# Tuning a helical minibinder against a CdiI immunity protein

The surface this binder covers is mostly a long loop running into a strand, rich in aspartate and glutamate, with a methionine and a phenylalanine among them. The target's two chain ends lie alongside. The target is a CdiI immunity protein domain-containing protein from Pseudomonadota, and the binder is a 64-residue, three-helix minibinder.

Target sequence: MRMQESLVSMDEGAAQLRLSGPLSEWLFSSKFWSDFNAKHGTMFDQFEEDEADVTVVNAVVEALDGRIRALRELDACNVEFVYRWASEHEPLTTSVPRELLLSELARFRDFLVDAVAKNRCVTFSL

Starting binder: VNYYRFLRKSREGREFLTELKRESDALKEELRSRGLEDADEFRRIVKEKKVQAFAEFEAREAAQ

Folding the sequences together gives this model.
Amino acid sequence: MRMQESLVSMDEGAAQLRLSGPLSEWLFSSKFWSDFNAKHGTMFDQFEEDEADVTVVNAVVEALDGRIRALRELDACNVEFVYRWASEHEPLTTSVPRELLLSELARFRDFLVDAVAKNRCVTFSL
Amino acid sequence: VNYYRFLRKSREGREFLTELKRESDALKEELRSRGLEDADEFRRIVKEKKVQAFAEFEAREAAQ
């Protein structure tokens, strides 16, 4: 089973950014969204779609900046994580270059910064 | 999304969100057990469930 991609969009879908399977699954596996939800009272979750206003979008930008900083300080060239469980005892893992995650996080962050600057809501299809 | 924050301010809203989360998780698990692998279809089915749940909640609140 392949790693599932996410889509973020604004302007009724006219502007879109696709989050690769590795990035999308890593954000869930590393508890990015669950930690964000606990802090901000949101309910972002995999296989769900939610629209966020500028206040929430800006909070996501701040959370992404934290992840970018943490990855830059990481002493490893690769990030290993579980993206699925084939059975109760069989995790499916992958190893992704740190630089790939940093590059994609920067693009994700920049898309959201642009939405904030334009005062646009963003739809997260995660 | 700001609507979730608003709902958390009352007991009725918090109870609704807790049940919504439980029901969404159960639905996803059922879809996985049936072998569904298409993420867009997951999103569509879960979205339809959430829309219905919100409509029912709002109707109950308007009738109280």
């Amino acid at each position: 089973m392949r790693m599932q991609e996410s889509l973020v969009s604004m302007d009724e879908g006219a502007a879109q950014l696709r989050l690769s399977g590795p990035l999308s699954e890593w954000l869930f596996s590393s508890k990015f969204w669950s930690d964000f939800n606990a802090k901000h009272g949101t309910m972002f979750d995999q296989f769900e779609e939610d629209e966020a206003d500028v206040t929430v979008v800006n909070a996501v930008v701040e959370a992404l900046d934290g992840r970018i900083r943490a990855l830059r300080e990481l002493d490893a060239c690769n990030v290993e994580f579980v993206y699925r469980w084939a059975s109760e005892h069989e995790p499916l893992t992958t190893s992704v270059p740190r630089e790939l995650l940093l590059s994609e996080l920067a693009r994700f962050r920049d898309f959201l910064v642009d939405a904030v600057a334009k005062n646009r809501c963003v739809t997260f299809s995660l | 999304v700001n609507y979730y924050r608003f709902l958390r301010k009352s007991r009725e809203g918090r109870e609704f969100l807790t049940e919504l989360k439980r029901e969404s998780d159960a639905l996803k698990e059922e879809l996985r057990s049936r072998g569904l692998e298409d993420a867009d279809e997951f999103r569509r089915i879960v979205k339809e469930k959430k829309v219905q749940a919100f409509a029912e909640f709002e109707a109950r609140e308007a009738a109280q």

The interfaces here are predicted, and every change in binding is a computer model's assessment of them, not a measurement. Each step modifies the working design, meaning the best one so far.

## Step 1: Lys28Ala and Phe42Ile

Once Lys28Ala and Phe42Ile are made, the predicted interaction is severely undermined. Binder Lys28, in helix 2, forms salt bridges with target Asp45 and Glu48 and hydrogen-bonds to the backbone of Gln46. Binder Phe42, in helix 3, rests against target Phe47. Alanine cannot supply lysine's polar contacts, but the variant has no reliable predicted placement, and the two effects can't be separated. The starting design stays.

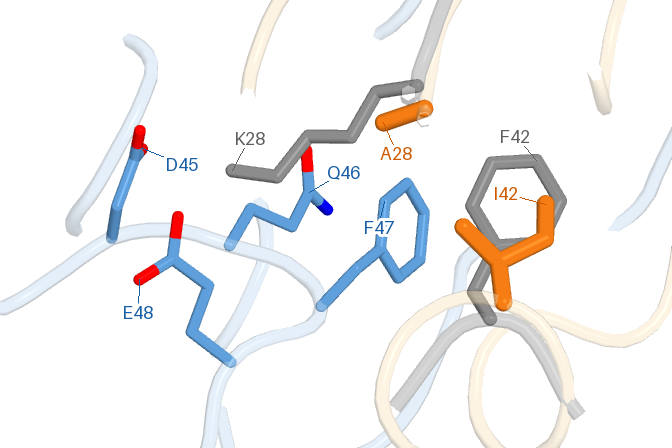
Lys28Ala and Phe42Ile laid onto the earlier pose, with old side chains gray, new ones orange, and target Asp45, Gln46, Phe47 and Glu48 blue. Dashes in these pictures mark polar contacts in a single prediction; only those that persist from model to model count as bonds in the text.

## Step 2: Arg43Met

For the Arg43Met variant, modelled binding deteriorates sharply. From helix 3, the arginine hydrogen-bonds to the backbones of target Glu5 and Leu126, linking both chain ends, and lies against Phe47 and Ser125. Methionine is also long but has no charge or side-chain donors, which probably explains why no convincing complex emerges. Arg43 is kept.

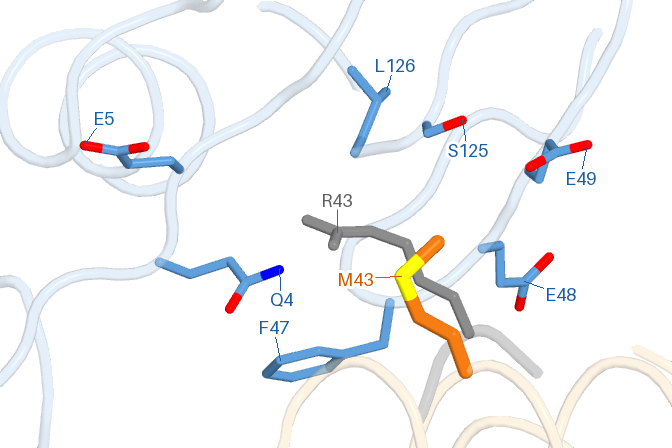
Arg43Met beside target Glu5, Phe47, Ser125 and Leu126.

## Step 3: Glu37Leu, Ala39Phe and Lys50Tyr

Predicted binding with Glu37Leu, Ala39Phe and Lys50Tyr worsens greatly. In the working design, loop residue Glu37 meets target Met1, Ala39 in helix 3 sits against target Gln4 and Phe47, and Lys50 pairs with target Glu48 and Asp50. The variant can't be placed with confidence and is dropped. Lost charges or added bulk could be responsible.

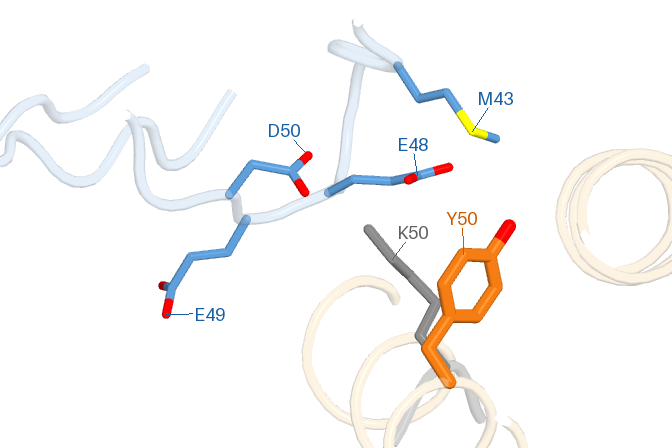
Lys50Tyr overlaid on the earlier pose, near target Met43, Glu48, Glu49 and Asp50.

## Step 4: Arg5His and Ser24Asn

Arg5His with Ser24Asn is predicted to render the binder less potent than the working design. Arg5, in helix 1, grazes target His40, Gly41, Thr55 and Val56, whereas histidine keeps no lasting contact. Binder position 24 skims target Glu48 either way, and binder Tyr4 gains a contact with target Thr42. Histidine's shorter reach may be the cost, though it isn't tested alone. Neither substitution is kept.

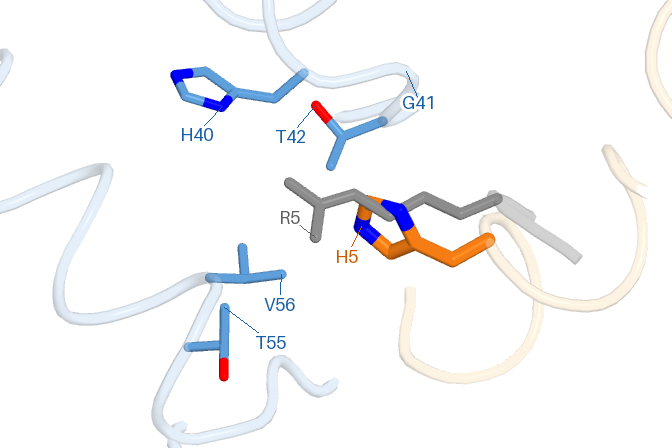
Arg5His with target His40, Gly41, Thr42, Thr55 and Val56.

## Step 5: Asn2Phe, Arg8Ala and Ala39Lys

Once Asn2Phe, Arg8Ala and Ala39Lys are in place, the computed interaction is much weaker. In helix 1, Phe2 still touches target Asp53 but loses asparagine's hydrogen bond, and Ala8 gives up arginine's bond to the backbone of target Gly41. Lys39 trades alanine's packing for glancing contact with target Gln4 and Glu5. Any of these losses could matter, and the set is discarded.

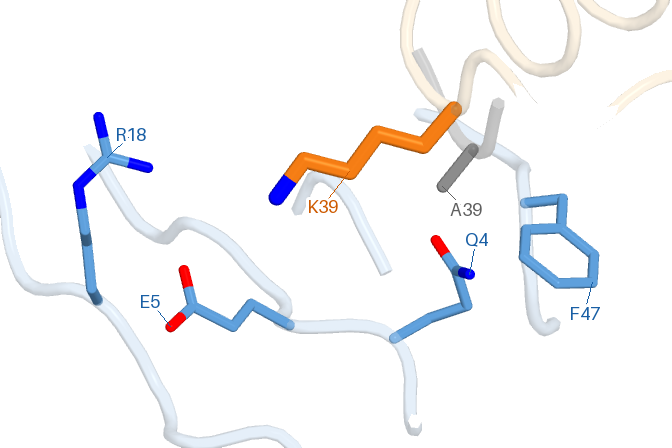
Ala39Lys near target Gln4, Glu5, Arg18 and Phe47.

## Step 6: Val1Gln, Arg32Ile and Phe42Ile

For the variant with Val1Gln, Arg32Ile and Phe42Ile, predicted binding improves. Val1, at the binder's N-terminus, touches only target Ala52. Gln1 nestles among target Thr42, Phe44, Asp50, Ala52 and Val56, hydrogen-bonds to the Met43 backbone, and makes a main-chain hydrogen bond with Glu51.

Binder Ile32 lightly brushes target Met1 and Phe47, while binder Ile42 retains the packing against Phe47. Elsewhere, binder Tyr4, Arg5 and Lys28 gain packing against target Asp50, Thr42 and Phe47, respectively. Glutamine's amide looks well suited to the exposed backbone, but the gain belongs to the group. All three enter the working design.

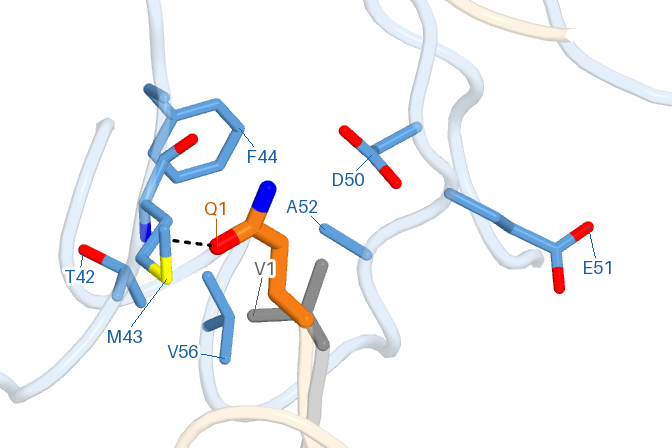
Val1Gln among target Thr42, Met43, Phe44, Asp50, Glu51, Ala52 and Val56.

## Step 7: Gln1Ile and Arg43Ile

Modelled binding with Gln1Ile and Arg43Ile worsens. Ile1 leaves glutamine's niche and lies against target Asp53 and Cys121. Ile43 still meets target Phe47 but cannot bond to the chain ends. Binder Arg5 also loses its packing against target Gly41 and Thr42, and binder Asp25 ends up near the like-charged target Glu48. Both substitutions remove hydrogen bonds, a plausible reason for the decline, and neither is adopted.

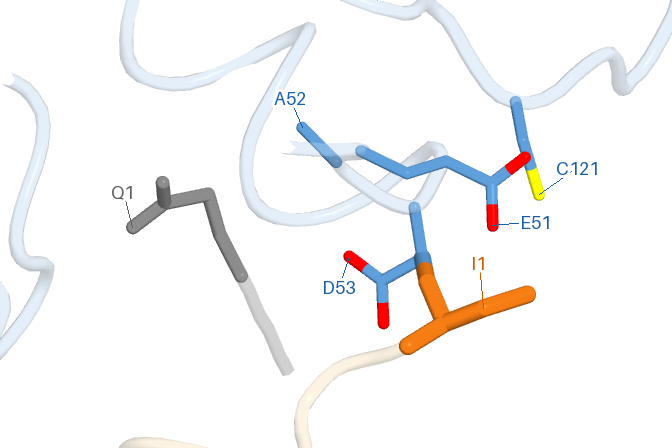
Gln1Ile, with the old binder laid onto the new pose, near target Glu51, Ala52, Asp53 and Cys121.

## Step 8: Lys28Thr

Lys28Thr is expected to leave the binder far less potent. Threonine keeps contact with target Phe47 but loses the salt bridges to Asp45 and Glu48 and the bond to the Gln46 backbone. Binder Asp25 again sits close to target Glu48. This single substitution suggests that the acidic loop needs lysine's charge and reach, perhaps also to offset Asp25. Lys28 stays.

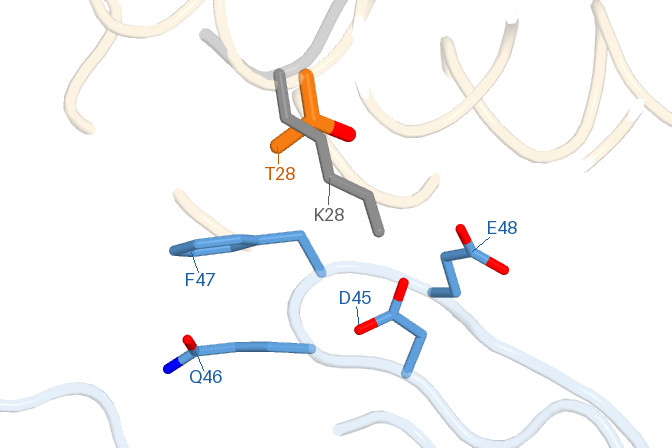
Lys28Thr facing target Asp45, Gln46, Phe47 and Glu48.

## Step 9: Ala39Asp

Once Ala39Asp is made, the predicted interaction weakens. Aspartate keeps the packing against target Gln4 and Phe47 and even adds a salt bridge with Arg2, so the contacts don't explain the loss. Possibly stripping water from the carboxylate costs more than the bridge returns. The working design is unchanged.

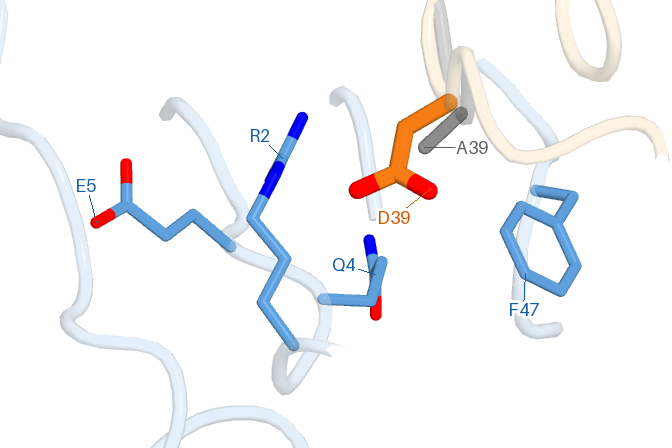
Ala39Asp with target Arg2, Gln4, Glu5 and Phe47.

## Step 10: Glu37Leu

For the Glu37Leu variant, computed binding falls steeply. The glutamate, in the loop between helices 2 and 3, now only grazes target Met1 and Gln4, yet replacing it leaves no dependable binding pose. Such light contacts don't account for that, and a role in shaping the binder's loop is only a guess. Glu37 is retained.

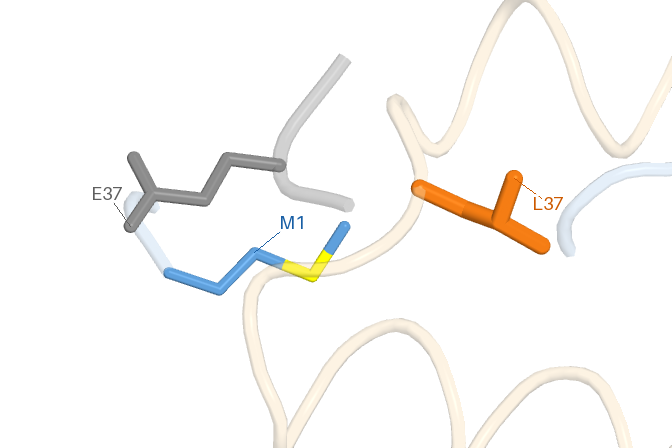
Glu37Leu superimposed on the earlier pose, beside target Met1.

## Step 11: Lys28Arg and Glu37Phe

Predicted binding with Lys28Arg and Glu37Phe is far worse. Arginine preserves the positive charge facing target Asp45 and Glu48, but the complex is too uncertain to show whether the salt bridges survive. Since replacing binder Glu37 is damaging by itself in step 10, this doesn't establish that arginine fails at position 28. Both are set aside.

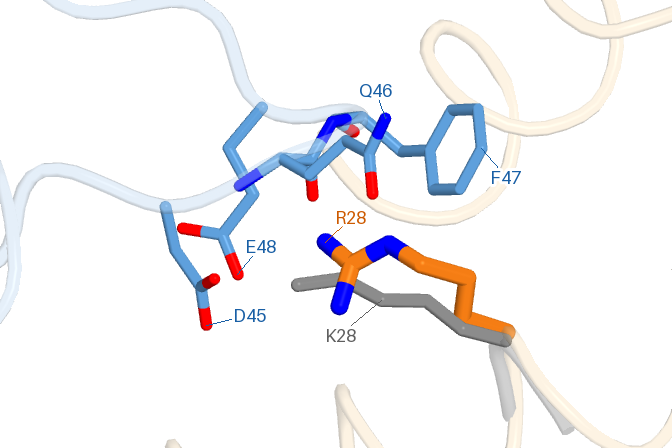
Lys28Arg laid onto the earlier pose, with target Asp45, Gln46, Phe47 and Glu48.

## Step 12: Ala39Gly

Ala39Gly is predicted to make the binder more potent. Alanine's packing against target Gln4 and Phe47 gives way to a hydrogen bond between the binder's backbone and Gln4. Removing the methyl group may allow a closer approach, which would fit the poorer results of variants carrying Asp, Lys or Phe here. Gly39 joins the working design.

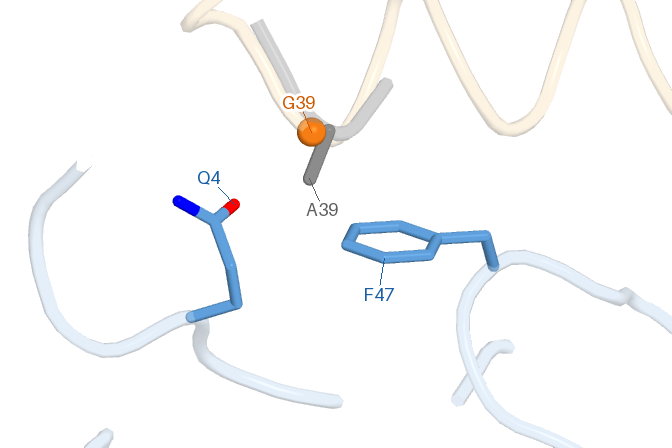
Ala39Gly next to target Gln4 and Phe47.

## Step 13: Lys28Gly, Glu37Leu and Lys47Phe

Once Lys28Gly, Glu37Leu and Lys47Phe are introduced, the modelled interaction is badly undermined. No trustworthy pose remains. Phenylalanine cannot reproduce the salt bridge from Lys47, in helix 3, to target Glu49. However, binder positions 28 and 37 are each sensitive alone, so the value of that bridge stays unknown. None of the three is kept.

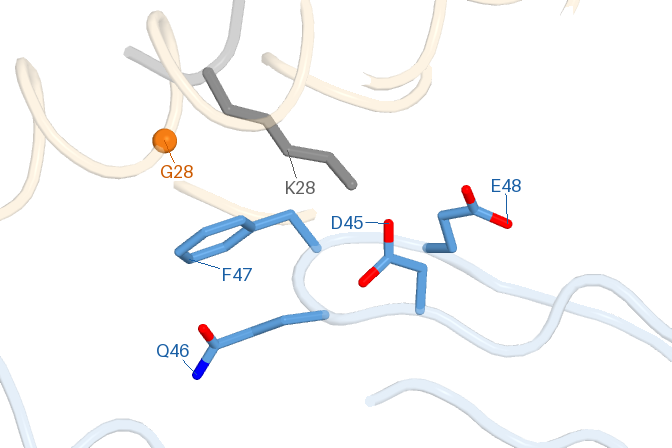
Lys28Gly opposite target Asp45, Gln46, Phe47 and Glu48.

## Step 14: Phe54Ile

For the Phe54Ile variant, predicted binding persists about unchanged. Neither side chain at this helix 3 position makes sustained contact with the target, which probably explains the tolerance. Binder Tyr4 loses its packing against target Asp50 at no evident cost. With nothing gained, Phe54 stays.

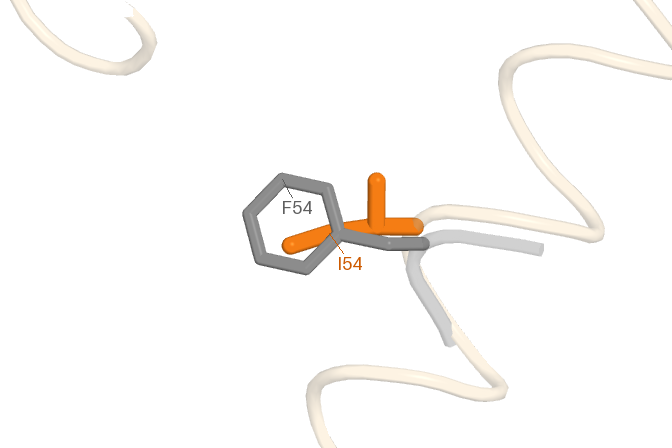
Phe54Ile, with no target residue near enough to be drawn.

## Step 15: Lys21Ala and Arg43Tyr

Computed binding with Lys21Ala and Arg43Tyr worsens drastically. Alanine removes a salt bridge from helix 2 to target Asp45, and tyrosine's rigid ring is unlikely to reproduce arginine's bonds to the backbones of target Glu5 and Leu126. The variant can't be positioned reliably and is dropped. This agrees with the earlier Arg43 replacements but leaves Lys21's share unresolved.

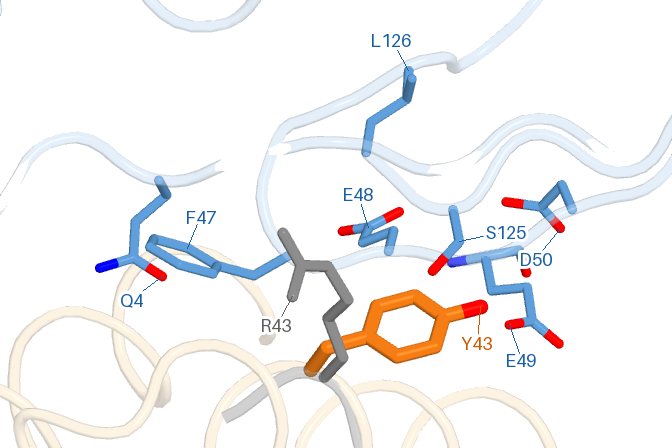
Arg43Tyr overlaid on the earlier pose, near target Gln4, Phe47, Ser125 and Leu126.

## Step 16: Ser24Leu and Val51Ala

Ser24Leu with Val51Ala is expected to render the binder more potent. Like serine, Leu24 in helix 2 only skims target Glu48, and binder position 51, in helix 3, has no persistent target contact before or after. The contacts offer no explanation. Both new residues favor helices more than those they replace, so the benefit may lie in the binder's own fold. Both are carried forward.

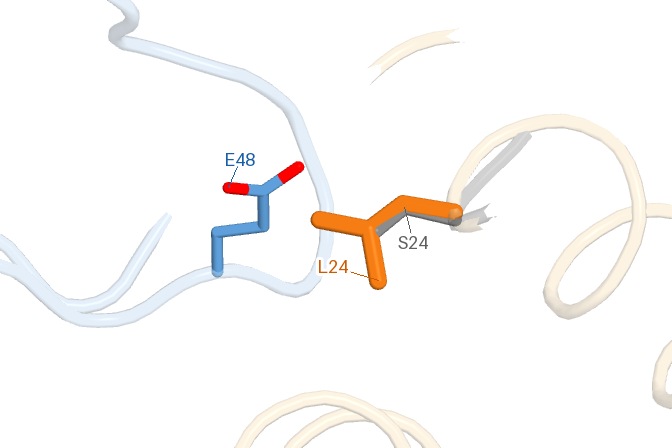
Ser24Leu beside target Glu48.

## Step 17: Leu24Met

Once Leu24Met is made, the predicted interaction is about as strong as in the working design. Methionine makes the same marginal contact with target Glu48. Both side chains are nonpolar and comfortable in helices, which may make them interchangeable here. Leu24 stays.

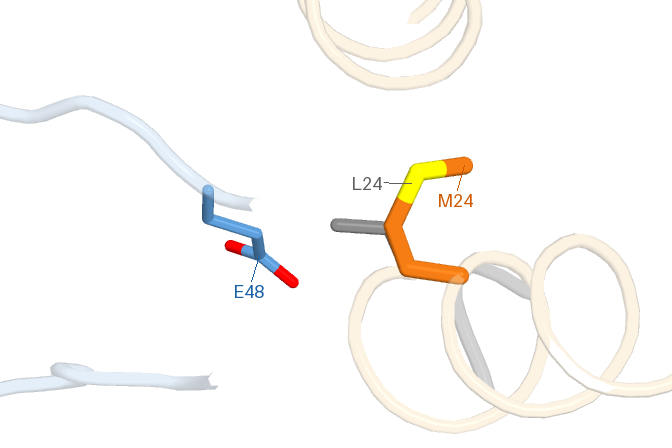
Leu24Met beside target Glu48.

## The resulting design

The best design overall comes from step 16 and carries Val1Gln, Ser24Leu, Arg32Ile, Ala39Gly, Phe42Ile and Val51Ala. Its interface is modelled with confidence, and its predicted binding is far better than the starting design's.

Final binder: QNYYRFLRKSREGREFLTELKRELDALKEELISRGLEDGDEIRRIVKEKKAQAFAEFEAREAAQ

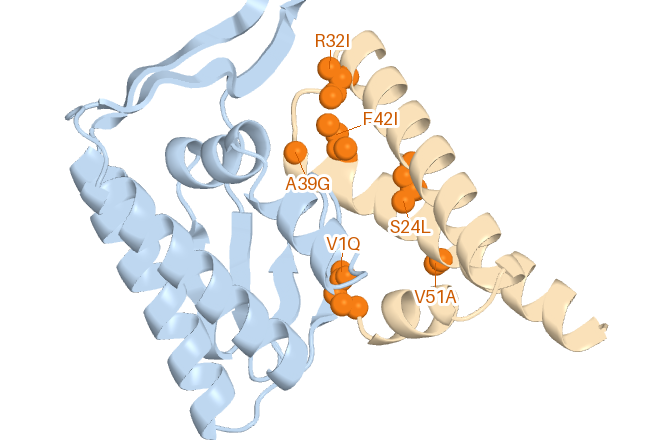
The whole final complex, with the target pale blue, the binder pale orange, and side chains that differ from the start as orange spheres.

## What this target wants

The predictions favor positive side chains facing the acidic stretch. The evidence is clearest for binder Lys28, which bridges target Asp45 and Glu48. Binder Lys21, Lys47 and Lys50 add salt bridges, though none is changed alone.

They also favor hydrogen-bond donors that reach the target's backbone: binder Arg43 at the chain ends, and Gln1, Arg5 and Arg8 along target His40 to Met43. Nonpolar packing completes the modelled interface, with binder Tyr4 and Leu17 against target Met43, and binder Ile42 against target Phe47.

At the binder's edges, the predictions prefer glycine at 39 and glutamate at 37, and accept either leucine or methionine at 24. They argue against a short neutral residue at 28, a hydrophobic one at 37 or 43, and anything larger than alanine at 39, even when it offers a new salt bridge.